The target is a histidine kinase from Sedimentisphaera, or possibly one domain of it.

Target sequence: MEKNNKNQKCSTEEDLQRLAYAVSHDMREPLRMIASYLQLIEMEIGDKFTEESRTYMDNALKGARDLNGFIDGLVEYSRVTTDGHKFELTDLNELIEDVKLDMRNEIKASGAEITYSQLPAILVDERQFLQLFRHIIDNSIKFQGESAPKIRIYAEAKKGTVEFTVSDNGIGMHPENAQKAAGFFTKLNPREDHPGCGMGLAVVKRIVQRHGGELKIQSLPGHGTNIIFTIRP

Starting minibinder sequence: SMTQNEVAERFDDILEDALINGAPAEASKAEMLRILEQALRQNAGDPEAVAFFRRLQGIVRVVMGHLVQIRREDEDNQ

Predicted complex (target, then binder):
Amino acid sequence: MEKNNKNQKCSTEEDLQRLAYAVSHDMREPLRMIASYLQLIEMEIGDKFTEESRTYMDNALKGARDLNGFIDGLVEYSRVTTDGHKFELTDLNELIEDVKLDMRNEIKASGAEITYSQLPAILVDERQFLQLFRHIIDNSIKFQGESAPKIRIYAEAKKGTVEFTVSDNGIGMHPENAQKAAGFFTKLNPREDHPGCGMGLAVVKRIVQRHGGELKIQSLPGHGTNIIFTIRP
Amino acid sequence: SMTQNEVAERFDDILEDALINGAPAEASKAEMLRILEQALRQNAGDPEAVAFFRRLQGIVRVVMGHLVQIRREDEDNQ
Repeated sequence: MEKNNKNQKCSTEEDLQRLAYAVSHDMREPLRMIASYLQLIEMEIGDKFTEESRTYMDNALKGARDLNGFIDGLVEYSRVTTDGHKFELTDLNELIEDVKLDMRNEIKASGAEITYSQLPAILVDERQFLQLFRHIIDNSIKFQGESAPKIRIYAEAKKGTVEFTVSDNGIGMHPENAQKAAGFFTKLNPREDHPGCGMGLAVVKRIVQRHGGELKIQSLPGHGTNIIFTIRP
Repeated sequence: SMTQNEVAERFDDILEDALINGAPAEASKAEMLRILEQALRQNAGDPEAVAFFRRLQGIVRVVMGHLVQIRREDEDNQ
């Protein structure tokens, strides 16, 4: 029984790890070369670009960055399944302080203010929860409005679950874009005026799923974003 | 009638099913490529849509192609 479960789980995790390596090898190195030469061209003759040539250059560099982000997201996503640790009772108040220390340069540069209610101690993978909060807070800082980011973290015990809300005062997004913010392929669509949250929310969604929960995103333009997720302890 | 968003959202679901929920990699790849072939025909007059769908073709061939090969090798070794 345990051998069958271990073999099946190891095979799936091994497949994801092998996929991430193969995709990185086939795509990352050529993309890095293309982006590097595009940047060298811009450095050498960028002041001579017409408005049209500048647009082409900017779009090419953005395309390369978006593809790199897709690869990085896929790699990180696969590592949630392969690199997971045992769930241990974790004091989330201490964990948020660790996140703030880890992100101190970003917080100082943006003027971000992070406050939280008294958070519970719960059974989670501590490293993945640090990763989860780092991704969410990084998005709040990246997509701040004219004011410094204000980020509030709440937890509410519910029957059989704990619900977390991370609320910010950023630029927000249209509800249709909020529905797509945790996707891989939807983040590649150039017709969305989505600023590109990166692939971090896809990783957050996977971590939440590993902990038995669900992720929701509520947002309106000009009204900030709420990242809401549940954990089944 | 397949828009860029509709294709991308469908692909997010197919990818998750293939990576996590045990959907067969060969069937997932074939479905993605079939959707792209249809989307390219329906949007032939829209250069931006064509460019997007061709980029997705490249990504699907690399990503899903590797997943197919990995899963075949596992079956052959078992």

Every structure and binding outcome described here comes from prediction, and none has been measured.

The first candidate makes the changes N5D and F11L in the binder's first helix, and predicted binding is improved. N5 hydrogen-bonds to target N189 and E192. D5 keeps the bond to N189 and adds salt bridges to target K180 and R191, so a negative charge seems to suit this spot. L11 rests against target F185 as the phenylalanine did, and binder V60 now reaches that ring too. Neither change is tested alone, and both enter the baseline.

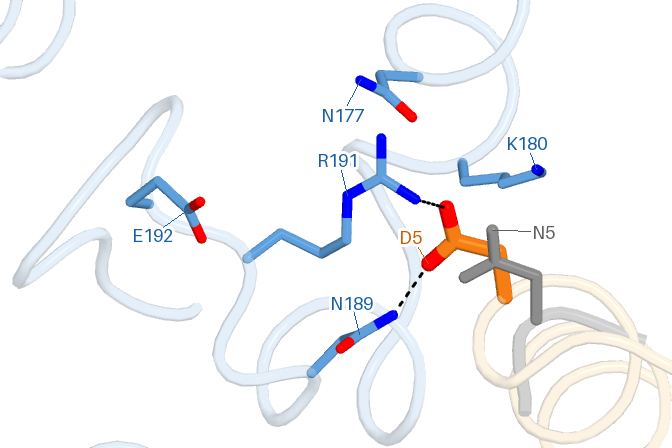
N5D beside target K180, N189, R191 and E192, with the old side chain in gray, the new one in orange and target residues in blue. These views use one predicted model apiece and draw its polar contacts as dashes; the text follows the consensus of the predictions, so the two can differ.

Adding E9L, R71K and E73L to that baseline is predicted to be damaging. L9 stays against target K180 and also meets T186, while K71, in the third helix, preserves the salt bridge to target D15. The clearest loss is at 73, where leucine cannot replace glutamate's salt bridge to target R18. Binder D5 also ends up near the like-charged target E192. The changes are dropped.

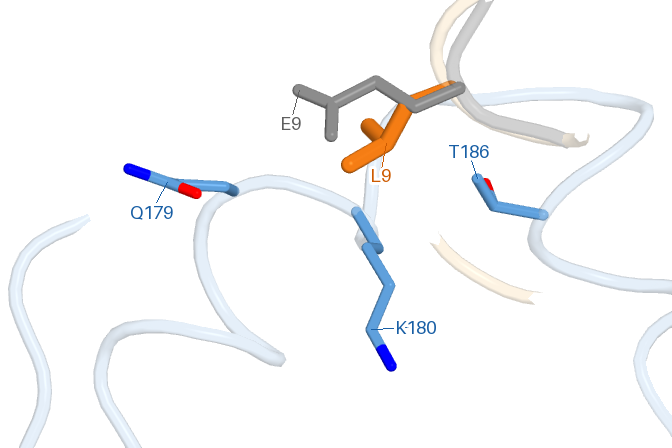
E9L with target Q179, K180 and T186.

A candidate with L11R, R55Y and I59V ranks far lower. The model cannot place it reliably, so only the old contacts offer clues. L11 and I59 both touch target F185, I59 also meets target L67 and F70, and R55 hydrogen-bonds to the backbone of target L188. Putting a charge into that hydrophobic cluster while trimming one of its members could be costly.

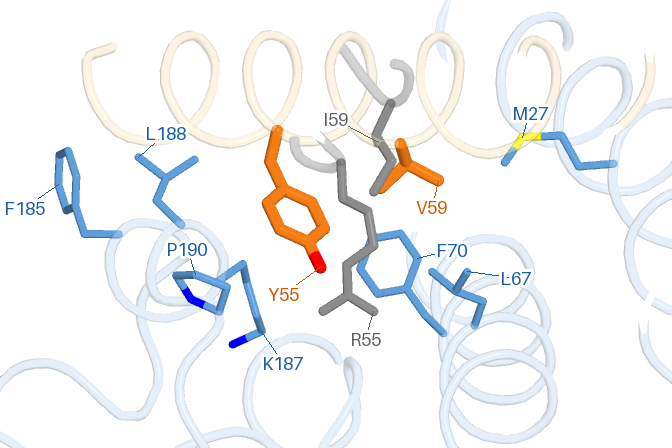
I59V and R55Y near target L67, F70, F185 and L188.

Together, L15F, L67H and D74R are predicted to stabilize the complex. D74 pairs with target R18 but sits close to the negative target D15. R74 trades that arrangement for salt bridges to target E14 and D15 and a contact with S11, plausibly turning repulsion into attraction. F15 offers an aromatic ring to target F184 and F185, the same partners leucine had, and H67 keeps the contact with target L19. Binder L19 also gains target L19, and binder M32 gains F185. The credit cannot be divided, and all three changes join the baseline.

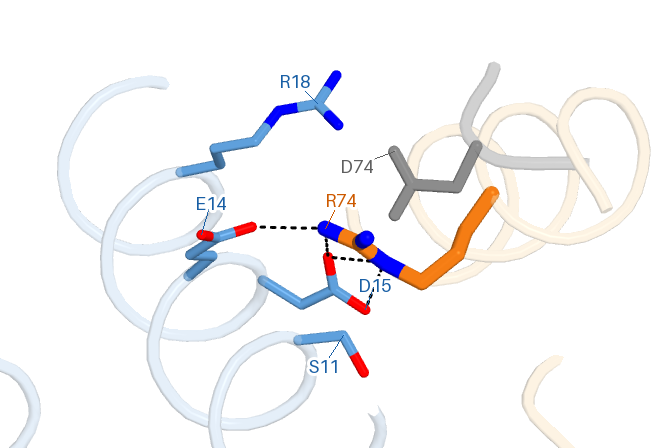
D74R with target S11, E14, D15 and R18.

The pair F15L and V60I is predicted to be very harmful. Back as leucine, residue 15 touches target F185 but no longer F184. I60 meets F185 as valine did, yet binder I59 loses that ring, binder L56 loses target L188, and D5 loses its salt bridge to target R191. The smaller residue at 15 or crowding from the larger one at 60 may be responsible. The baseline keeps F15 and V60.

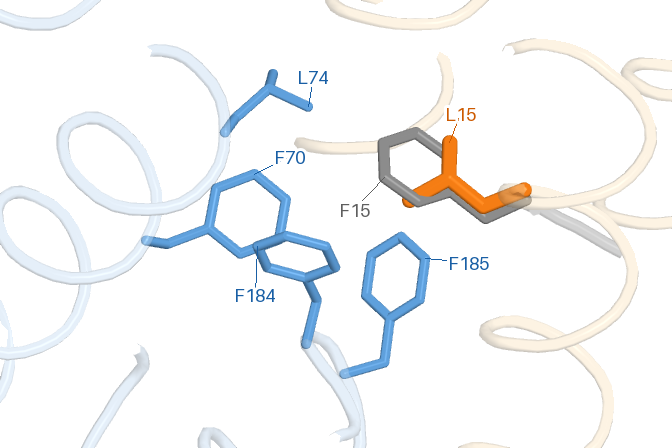
F15L with target F70, L74, F184 and F185.

With L56W, H67R and E73D, predicted binding is greatly reduced. No dependable complex emerges. In the baseline, L56 lies against target F185 and L188, where tryptophan may be too bulky. H67 touches the nonpolar target L19, an unlikely partner for a charged arginine, and aspartate shortens the side chain that reaches target R18 from 73.

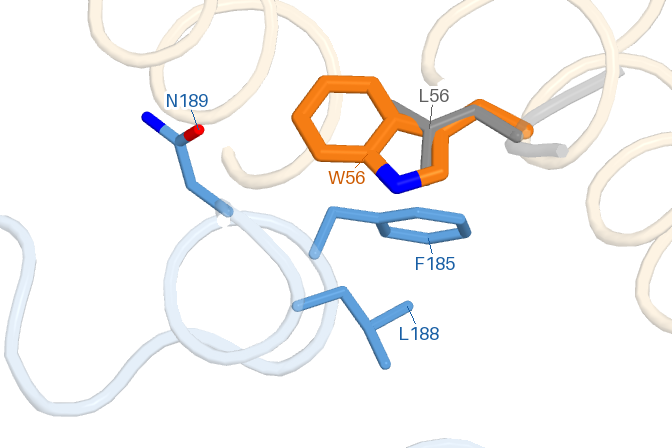
L56W, laid onto the baseline's pose, with target F185, L188 and N189.

E9Q, F52L and R71K in combination are predicted to destabilize the complex strongly. F52 spans target L188, N189 and P190, whereas L52 reaches only N189, suggesting that this loop calls for a broad ring. Q9 only grazes target K180 and T186. K71 loses the salt bridge to target D15, although it held it in an earlier candidate, so lysine may be a less dependable partner than arginine. Binder Q4, I20 and H67 lose contacts too.

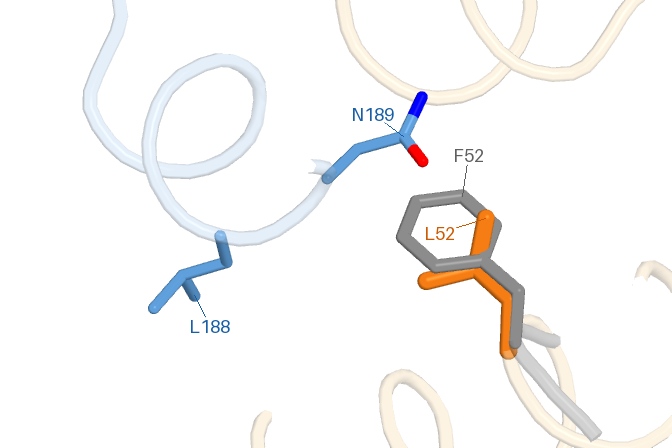
F52L with target L188 and N189, the old binder laid onto the new pose.

The candidate carrying L11F, D12N and F52L falls far below the baseline in rank. D12 hydrogen-bonds to the backbone of target F184, F185 and T186 and to the T186 side chain; a carboxylate is well suited to accepting bonds from a run of backbone amides. Neutral N12 keeps much of this but loses the T186 backbone bond and its packing against F184. L52 again makes little contact with the target loop. F11 still touches target F185, though binder I59 no longer does.

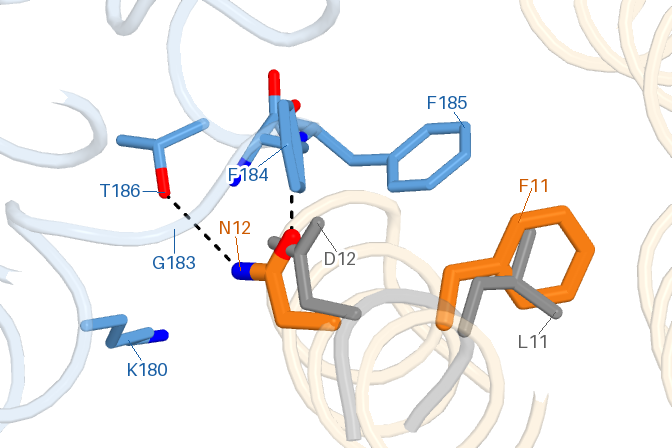
D12N and L11F with target G183, F184, F185 and T186.

Combining L11F with I70W and E73D is predicted to be highly damaging. I70 fits against target D15, R18 and L19, while the larger W70 misses L19, the one hydrophobic partner of the three. D73 keeps the charge but loses target R18, probably because it is too short. F11 remains on target F185. Further off, binder E9 gains a salt bridge to target K180, but E16 loses its own to target K205 and R55 loses its backbone hydrogen bond.

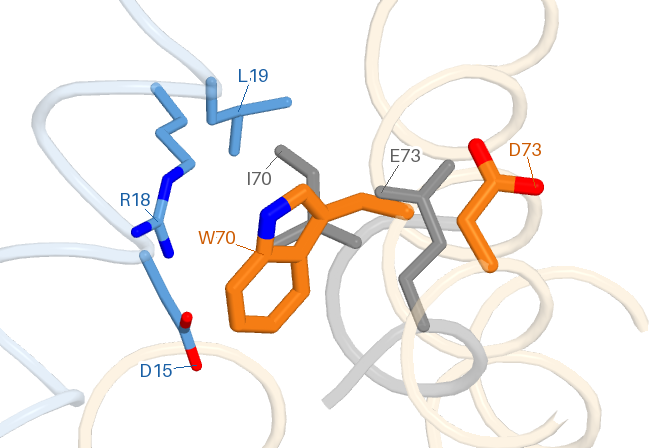
I70W and E73D with target D15, R18 and L19.

D12E, L56V and H67R sharply reduce predicted binding. The binder's placement is too uncertain to read new contacts from. Glutamate's extra carbon could push the carboxylate at 12 out of register with the target backbone, and valine at 56 may fall short of target F185 and L188. Both candidates with H67R lack a reliable placement, though each has other possible causes.

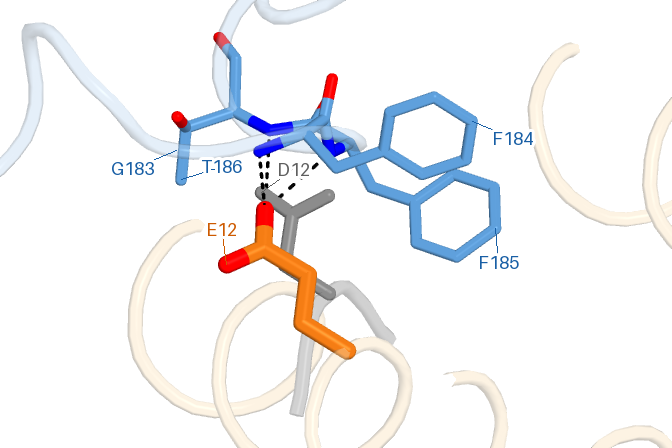
D12E with target G183, F184, F185 and T186.

For D12N, E16L and R74Y, the prediction is a much less stable complex. This time N12 retains only a hydrogen bond to the backbone of target F184. L16 touches target Y77 but gives up glutamate's salt bridge to target K205 and hydrogen bond to Q209. Y74 just brushes target S11, with no charge to offer E14 and D15. Binder Q4 and D5 also let go of target N189. Removing three well-paired charges at once likely accounts for the drop.

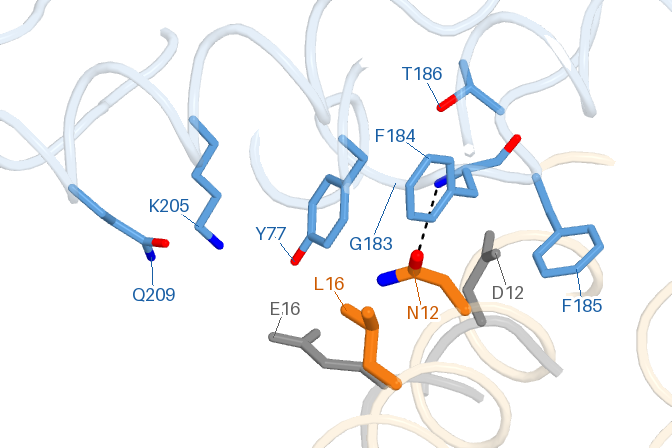
D12N and E16L with target Y77, F184, F185, T186, K205 and Q209.

A candidate with D5S, L11F and F52H ranks lower. S5 hydrogen-bonds to target K180 but lacks aspartate's links to N189 and R191. H52 touches only P190 of the target loop, and F11 keeps target F185. Binder D46 and E48 form salt bridges with R191 instead, which may offset some of the loss. The baseline stays as it is.

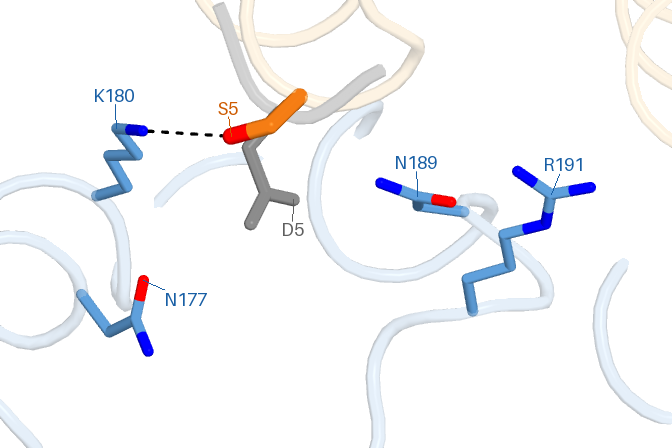
D5S with target N177, K180, N189 and R191.

V63A with H67S is predicted to be severely harmful. Both baseline residues cover target L19, and V63 also touches target V23. A63 makes only glancing contacts, S67 holds none consistently, and the binder settles in a different position. Shrinking two neighbors on the same face of the helix probably leaves too little to hold this hydrophobic patch.

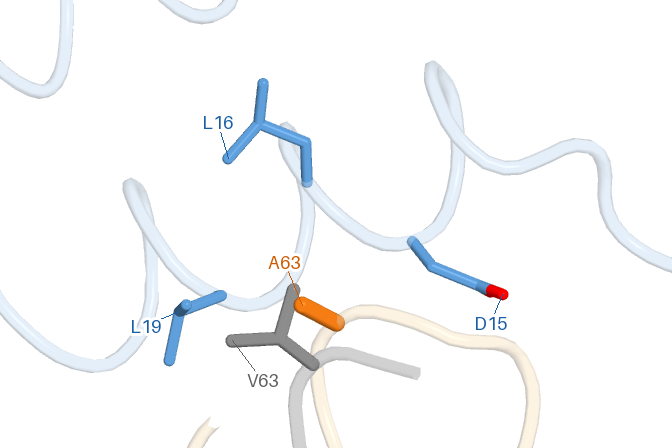
V63A with target D15, L16 and L19, the old binder laid onto the new pose.

Predicted binding drops steeply with Q4Y, I20E and R74D. E20 forms a salt bridge to target R206 but gives up isoleucine's contact with target Y77. D74 finds no lasting partner, consistent with repulsion from target E14 and D15, where arginine made salt bridges. Y4 bonds to target N189 through the backbone and touches P190. The binder moves on the target, and its D5, E16 and L19 lose contacts, so the new salt bridge comes at a price.

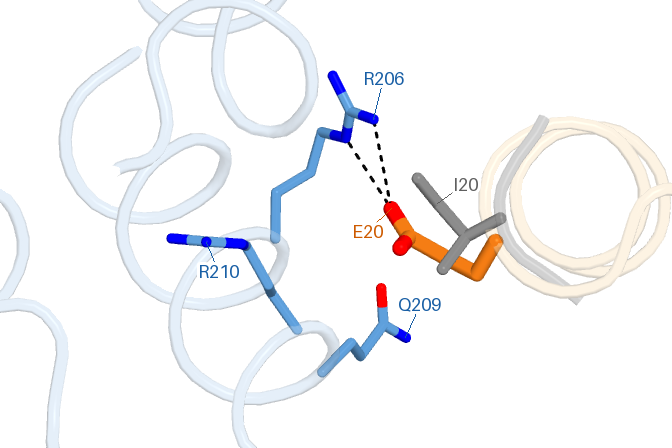
I20E with target R206, Q209 and R210, the old binder laid onto the new pose.

The set L19M, F52Y and H67N ranks well below the baseline, by a large margin. No trustworthy arrangement is found. Binder L19 normally meets target L16 and L19, and H67 shares the latter, so a more flexible methionine and a smaller, polar asparagine may loosen the same patch. F52Y adds a hydroxyl to the ring lying on the target loop. The contacts cannot say which change matters.

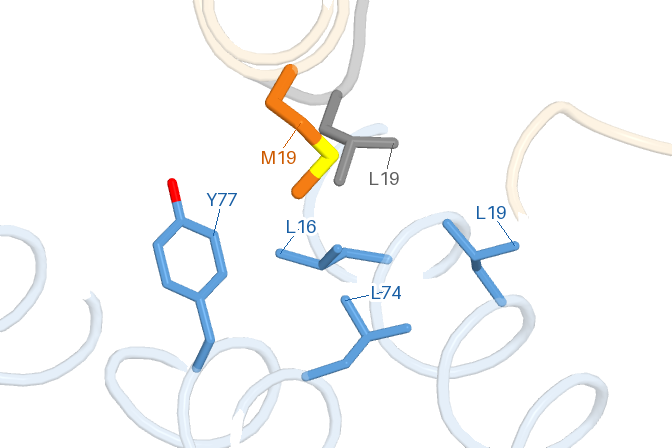
L19M, laid onto the baseline's pose, with target L16, L19, L74 and Y77.

E9S, E16K and V63M are predicted to destabilize the complex greatly. K16 loses target K205 and Q209, as expected when a positive charge replaces the partner of a lysine. S9 hardly reaches target K180. The longer M63 keeps target V23 and extends to F70 and F184, but leaves target L19, and binder I59 loses target L67. Extra reach at 63 may therefore disturb the fit around it.

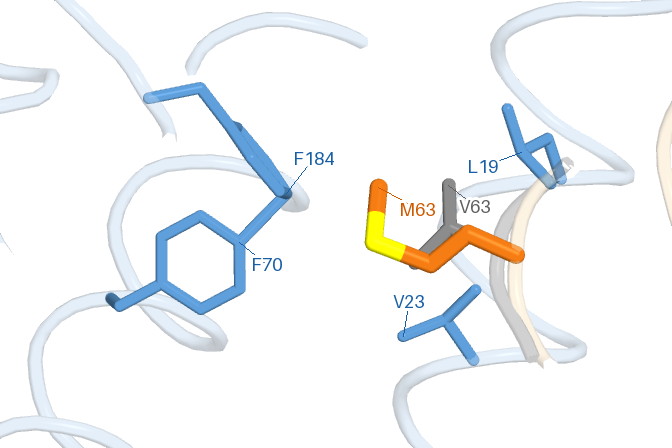
V63M with target L19, V23, F70 and F184.

The conservative-looking pair F52Y and I70L is predicted to be very damaging. Y52 retains target L188, N189 and P190. L70 keeps target R18 and L19 but loses D15, and binder Q4 loses its hydrogen bond to N189. These small differences do not explain so large a drop.

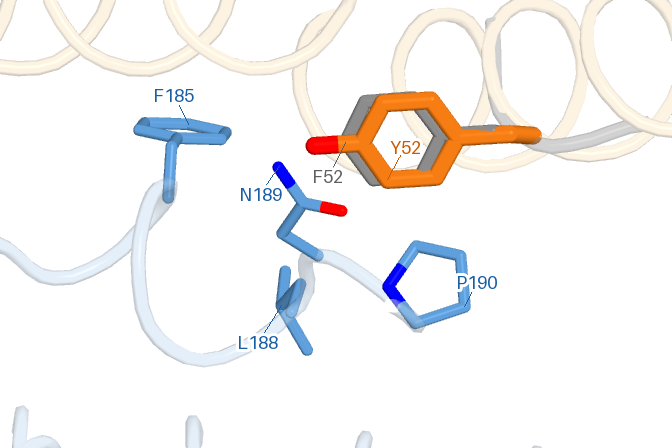
F52Y with target F185, L188, N189 and P190.

The best design overall is the baseline carrying N5D, F11L, L15F, L67H and D74R. It ranks far higher than the starting design, and its interface is predicted with confidence.

Final sequence: SMTQDEVAERLDDIFEDALINGAPAEASKAEMLRILEQALRQNAGDPEAVAFFRRLQGIVRVVMGHHVQIRREREDNQ

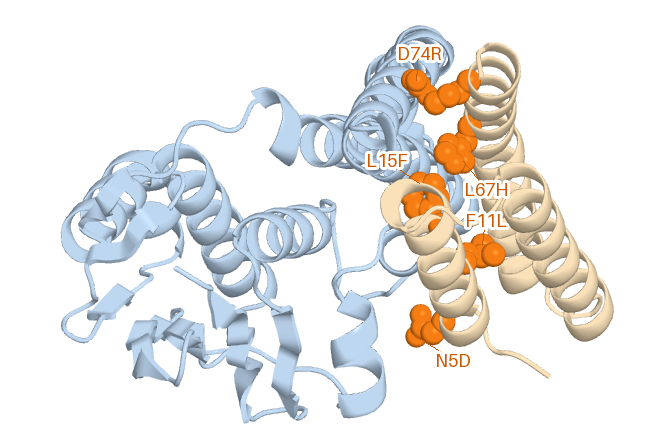
The whole final complex, with the target in pale blue, the binder in pale orange and the side chains that differ from the start as orange spheres.

The predictions favor a binder that surrounds target F185 with closely fitted hydrophobic side chains: A8, L11, F15, M32, L56, I59 and V60, with F15 also reaching target F184. Beside them, they favor aspartate at 12 for the backbone of target F184 to T186, phenylalanine at 52 across target L188 to P190, and R55 bonding to the L188 backbone. A second patch, around target L19 and V23, is covered by binder L19, V63, H67 and I70, while binder I20 rests on target Y77.

Around these patches, the favored charges complement the target's: D5 for target K180 and R191, E16 for K205, E73 for R18, R71 for D15, and R74 for E14 and D15. The predictions argue against removing or reversing those charges, shortening E73, replacing D12 or F52 even with close relatives, and adding charge or altering side-chain size in the hydrophobic patches. Because every candidate combines changes, these preferences are inferred from groups of changes and are not established for any single position.